The target is a metal-binding protein from Thermoprotei.

Target sequence: MQKWVQKMVRSARQYYKLCPYFDKKTLQCFLKLGGKCDRDGRFDTCHVFVEFLQSKYVEYKSKKRVLPMDFLDVTV

Starting nanobody, numbered sequentially along the chain: QLQLVESGGGLVQAGGSMRLSCAASGTSDILLMGWHRQAPGKQRELVAKIVLGYTYYDDSVKGRFTISRDNTKNTVYLQMNSLKVEDTAVYYCAAVTIHPGPRLYWGQGTQVTVSS

The two are predicted to dock like this:
Amino acid sequence: MQKWVQKMVRSARQYYKLCPYFDKKTLQCFLKLGGKCDRDGRFDTCHVFVEFLQSKYVEYKSKKRVLPMDFLDVTV
Amino acid sequence: QLQLVESGGGLVQAGGSMRLSCAASGTSDILLMGWHRQAPGKQRELVAKIVLGYTYYDDSVKGRFTISRDNTKNTVYLQMNSLKVEDTAVYYCAAVTIHPGPRLYWGQGTQVTVSS
């Protein structure tokens, strides 16, 4: 797992008990465009959440943007 | 509010190709876009999604379908090649916005029918 992605998972845990992309009412995942969450909103080991952060890492590097230091700056 | 309008569906012979379009209008920042489909008697399933240049495909469509996005028009496309009868479904455009918090929006759906 990319070191920046690990940092963002740890940062996100400071703000959220449940995945910020988990809809508790419908049990759906926004990162799956409404597909069901199979982890009950736990995101620290969720491959969907990690892959989303990896995609953002690739975006920041390809656009030569400074990597955010805090999850809230990643776009939430 | 975000509004999604699909176009491009219809009838096509097996082995053929079809391109779906979904135009998003509104004032929201879009985090990701993609396509679901629902075949008769089955649950709606994710077909493809795109986050900027990063793409995901269901295993059943890999190598045959290509998702792309034109950010200048807020439009997502699904190029469907080598179509099979089992691809017959209503295809729904979906989008997730960022602020004030994540929200999911759906299009009306467009029918794709693949005949043998």
């Amino acid at each position: 797992m990319q070191k920046w992605v690990q940092k963002m998972v740890r940062s996100a845990r400071q703000y959220y008990k449940l995945c910020p992309y988990f809809d508790k009412k419908t049990l759906q995942c926004f990162l799956k465009l409404g597909g069901k969450c199979d982890r009950d909103g736990r995101f620290d080991t969720c491959h969907v959440f990690v892959e989303f952060l990896q995609s953002k890492y690739v975006e920041y590097k390809s656009k030569k943007r400074v990597l955010p230091m805090d999850f809230l700056d990643v776009t939430v | 509010q975000l509004q999604l309008v699909e176009s491009g569906g219809g009838l096509v012979q097996a082995g053929g190709s079809m391109r779906l379009s979904c135009a998003a209008s509104g004032t929201s920042d879009i985090l990701l876009m993609g396509w679901h489909r629902q075949a008769p008697g089955k649950q709606r399933e994710l077909v493809a999604k795109i986050v900027l240049g990063y793409t995901y495909y269901d295993d059943s469509v890999k190598g045959r379908f290509t998702i792309s996005r034109d950010n200048t028009k807020n439009t997502v496309y699904l190029q469907m090649n080598s179509l099979k009868v089992e691809d017959t479904a209503v295809y729904y455009c979906a989008a997730v916005t960022i602020h004030p918090g994540p929200r999911l929006y759906w299009g009306q759906g467009t029918q794709v029918t693949v005949s043998s």

All structures and binding effects here are computed predictions, not laboratory measurements.

The first variant, L31M in the binder's CDR1 loop, is predicted to bind about as well as the start. Leucine rests against the target's aromatic Y21 and F52. Methionine, similarly greasy, keeps both contacts and also reaches target V76, to no evident benefit. The starting sequence remains the working design.

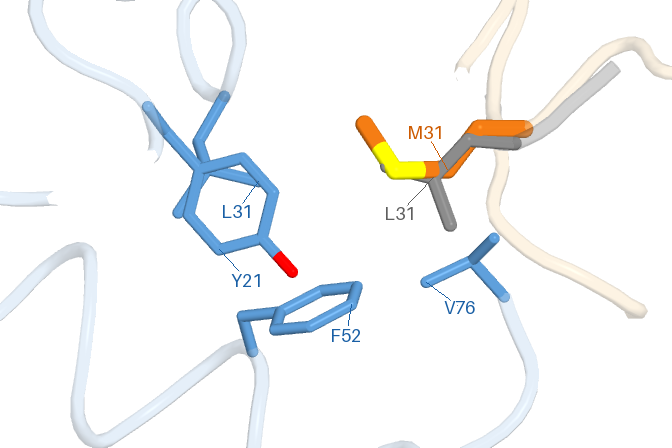
L31M beside target Y21, F52 and V76, with the old side chain in gray, the new one in orange and target residues in blue. Only one of the repeated predictions is pictured each time, with dashes for its possible hydrogen bonds; the text follows the consensus of the predictions, so the two can differ.

For predicted binding, combining L31Y with P102D in CDR3 is harmful. The leucine lay against target Y21 and F52, and the proline against target F30, but the variant cannot be placed reliably. Tyrosine may be too bulky, or aspartate too polar for an aromatic neighbor.

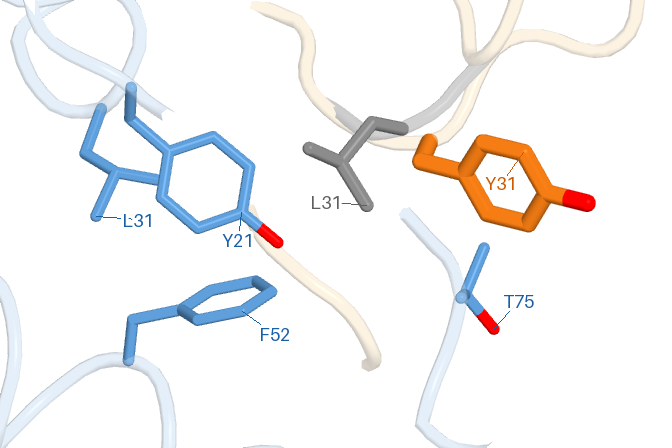
L31Y overlaid on the earlier design's pose, near target Y21, F52 and T75.

L52G, in CDR2, seems to enhance modelled affinity greatly. Leucine pressed against E59 on a target helix, a charged partner ill suited to a hydrocarbon side chain, whereas glycine only grazes it. Binder V51 gains contact with target S55, while binder K49 stops leaning on target L33. Removing the side chain may let the loop settle better against the helix. This becomes the working design.

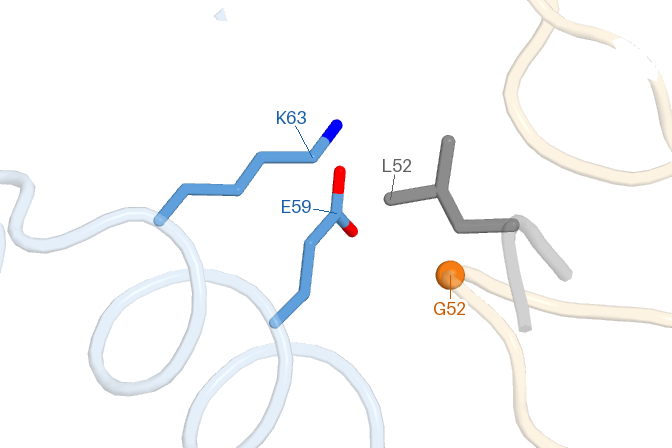
L52G with target E59 and K63.

The predicted outcome of G52R with Y54M is a large loss of binding. Glycine sat at the edge of target E59 and tyrosine lay against target S55; now no dependable binding geometry emerges. Arginine could in principle pair with E59, but it may lack room, and the methionine could share the blame.

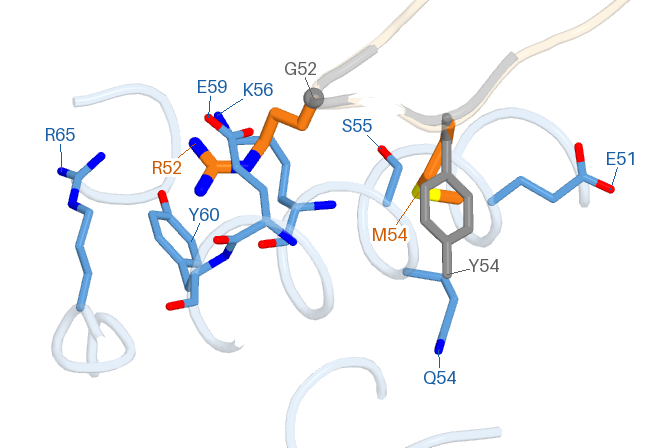
G52R and Y54M overlaid on the earlier design's pose, near target S55, K56 and E59.

With Y54S alone, predicted affinity goes sharply up. Serine contacts target S55 just as tyrosine did, so the contacts alone do not explain the gain. A small polar side chain plausibly fits against this helical serine more easily than a large ring does. The working design now carries L52G and Y54S.

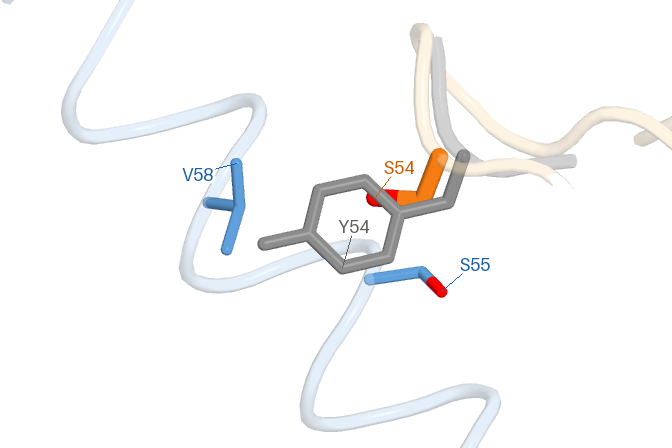
Y54S with target S55 and V58.

A95Y, in CDR3, weakens predicted binding. Both alanine and tyrosine only brush target L33, so the cause may lie within the nanobody, where a large ring could disturb the base of the loop.

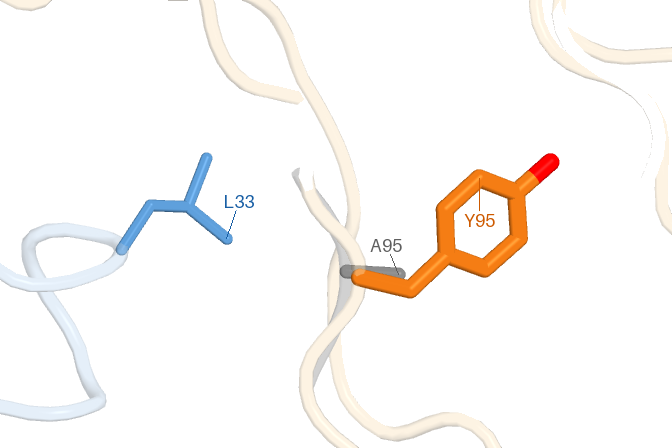
A95Y with target L33.

The L32M variant, altered in CDR1, is expected to bind far worse. Leucine nestles against L31 and L33 in a target loop, and methionine keeps both while adding target F52. An extra contact is no guarantee of a better fit: perhaps this spot prefers a compact, branched side chain to a long, flexible one.

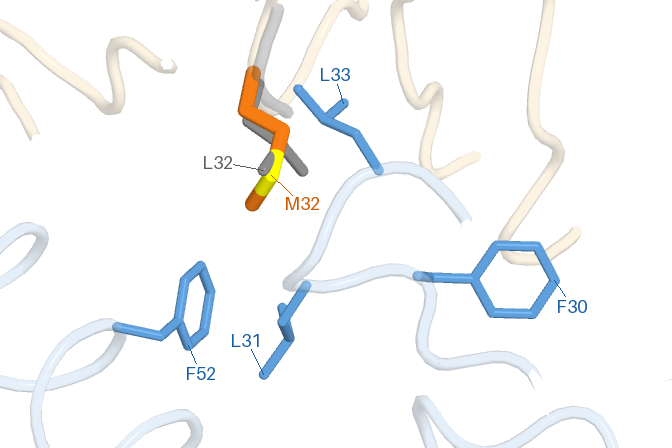
L32M among target L31, L33 and F52.

For modelled binding, L32I together with H99D is of little consequence. Isoleucine, branched and hydrophobic like leucine, holds the same contacts with target L31 and L33. Binder position 99, in CDR3, has no lasting contact with the target as either residue. The working design stays as it is.

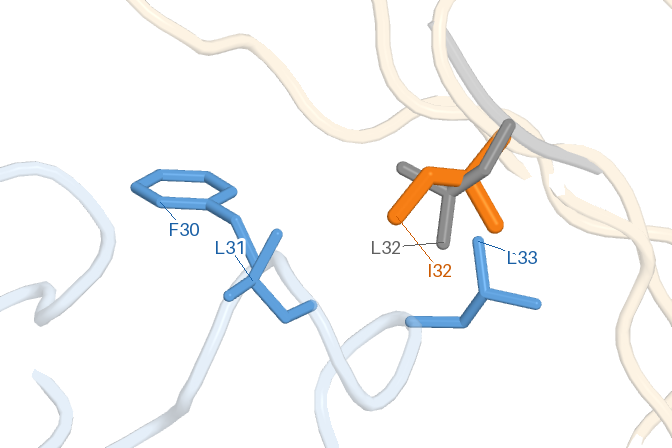
L32I with target F30, L31 and L33.

D29I plus G52K appears to diminish computed affinity severely. Binder D29, in CDR1, lay against target V76, and G52 skirted target E59, but the variant finds no convincing placement. The loss fits the idea that position 52 has little room, even for a charge complementary to E59, although D29I may contribute too.

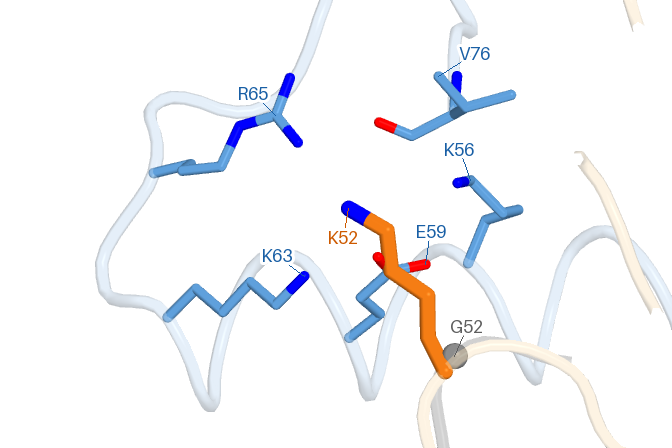
G52K overlaid on the earlier design's pose, near target K56, E59 and K63.

The result of R103L, in CDR3, is a steep drop in predicted binding. Arginine makes only glancing contact with target F30, yet with leucine the binding arrangement becomes uncertain. So slight a contact hardly explains this; the charged side chain may help keep CDR3 in shape.

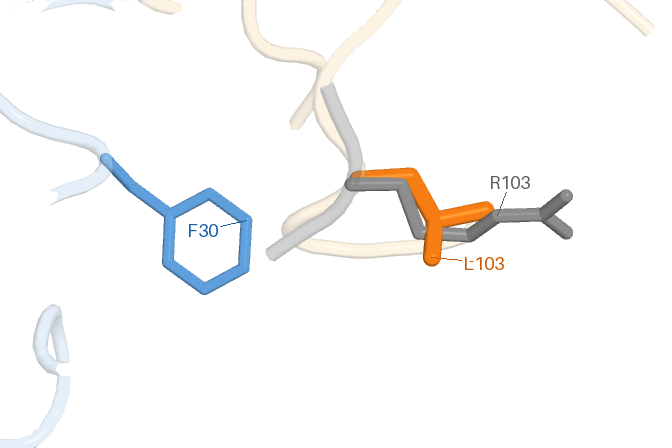
R103L overlaid on the earlier design's pose, beside target F30.

Pairing I30Y in CDR1 with the reversal S54Y sends predicted affinity far down. Binder position 30 gives up its light touch on target V76, and binder L31, which contacts V76 in the working design, loses that contact too. Tyrosine 54 still meets target S55. It already fared much worse than serine, so it probably accounts for some of the damage, leaving the share of I30Y unknown.

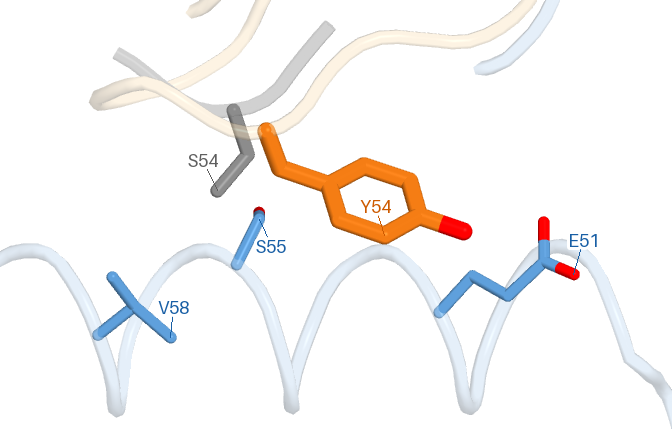
S54Y with target E51, S55 and V58.

R103K has no appreciable effect on predicted binding. Lysine skims target F30 just as arginine does, and its long, positively charged side chain presumably fills the same role. The working design keeps arginine.

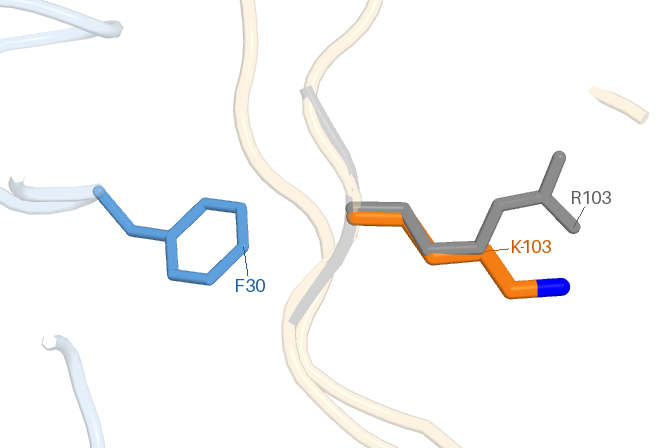
R103K with target F30.

The R103W variant is predicted to bind much worse. Tryptophan loses the faint contact with target F30, and the nanobody shifts on the target. Two of its framework residues let go of target L33: H36 loses its hydrogen bond to that residue's backbone, and L46 its packing. With lysine tolerated and two hydrophobic replacements costly, position 103 seems to need positive charge, or at least polarity.

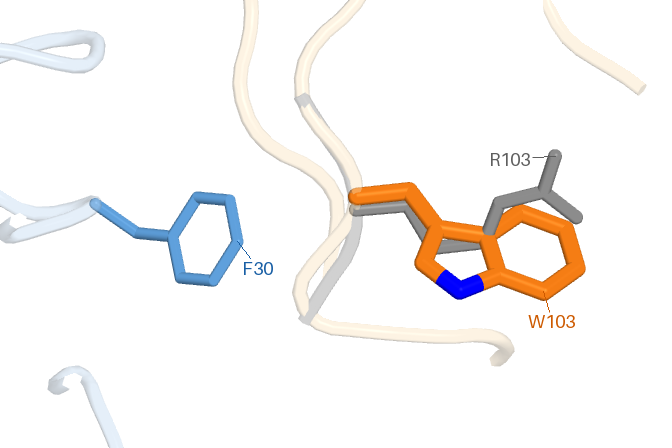
R103W with target F30.

For computed binding, G34W in CDR1 with L104W in CDR3 is very harmful. Binder G34 lay just within reach of target L33, while L104 fitted against both F30 and L33. With two tryptophans, no reliable complex is predicted. Either ring could crowd the space that receives target L33.

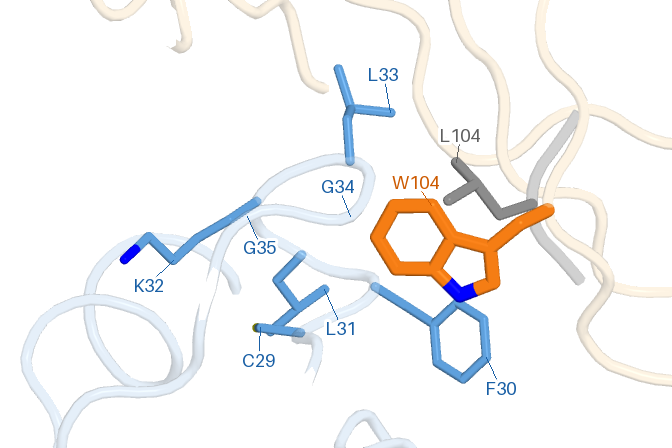
L104W overlaid on the earlier design's pose, along the target loop from C29 to G35.

S28E in CDR1 with Y56W in CDR2 seems to enhance predicted affinity. Binder position 28 makes no stable target contact before or after, and position 56 loses its marginal contact with target E51. The contacts offer no explanation, and neither mutation can be credited alone. Both join the working design.

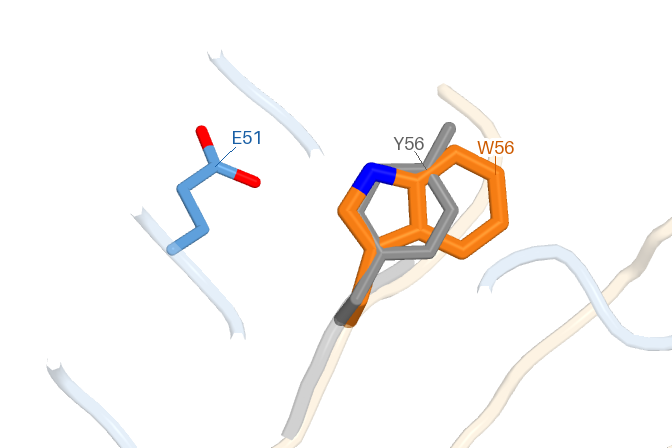
Y56W with target E51.

The modelled outcome of L32R with S54N is a major loss of binding. Leucine sat against target L31 and L33, and serine against target S55, but the variant has no well-defined position on the target. Putting a charge between two leucines is the likelier problem, though asparagine's effect cannot be separated from it.

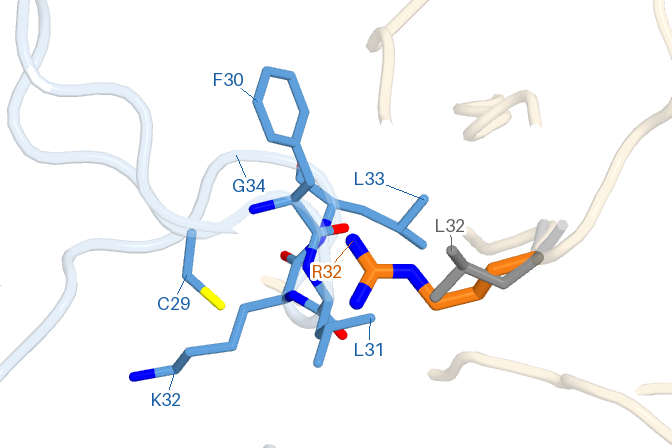
L32R overlaid on the earlier design's pose, near target F30, L31 and L33.

G52E with A94K, at the base of CDR3, greatly weakens predicted binding. Glycine was close to target E59 and alanine was tucked against target L33; the new side chains cannot be located with confidence. Glutamate could repel E59, while lysine would bring bulk and charge to a hydrophobic contact.

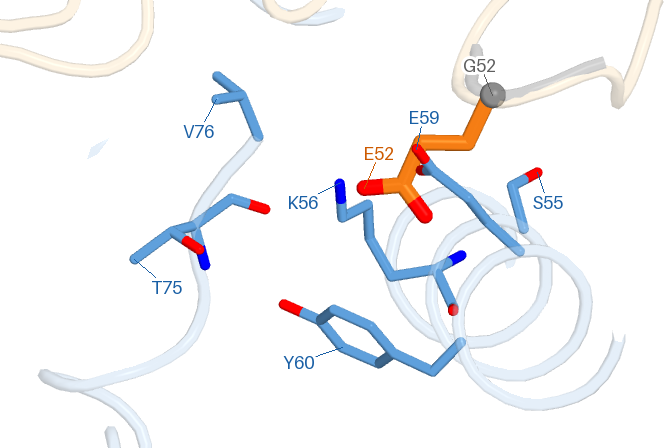
G52E overlaid on the earlier design's pose, near target S55, K56 and E59.

The best design overall carries S28E, L52G, Y54S and Y56W. It is predicted to bind far better than the start, with a confidently modelled interface.

Final sequence: QLQLVESGGGLVQAGGSMRLSCAASGTEDILLMGWHRQAPGKQRELVAKIVGGSTWYDDSVKGRFTISRDNTKNTVYLQMNSLKVEDTAVYYCAAVTIHPGPRLYWGQGTQVTVSS

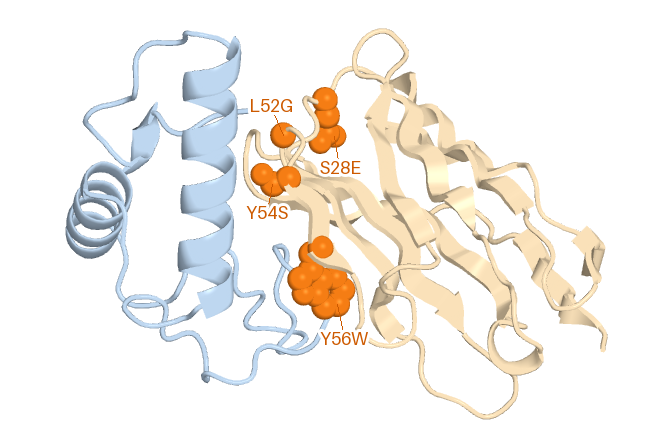
The final complex, with the target in pale blue, the binder in pale orange and the side chains that differ from the start as orange spheres.

The predictions favor a binder that wraps the target's F30 to L33 loop in mostly hydrophobic side chains of modest size. Binder L32, H36, L46, A94, V96 and L104 surround target L33, while V96, P102 and L104 cover target F30. Binder H36 and K49 add hydrogen bonds to the backbones of target L33 and L31, respectively. Position 32 does best with branched leucine or, apparently, isoleucine, and poorly with methionine. Binder position 31 accepts leucine or methionine against target Y21 and F52, and joins D29 and I98 around target V76.

Along the target helix, the predictions favor small CDR2 residues: glycine at 52 opposite E59 and serine at 54 against S55, with binder V51 resting on F52 and S55. At the fringe, they favor arginine or lysine at binder position 103, and the E28 and W56 pair for reasons that remain unclear. They argue against bulk at 52 and 54 and hydrophobic residues at 103. Large rings or new charges around target F30 and L33 also look best avoided, though that evidence comes mostly from paired mutations.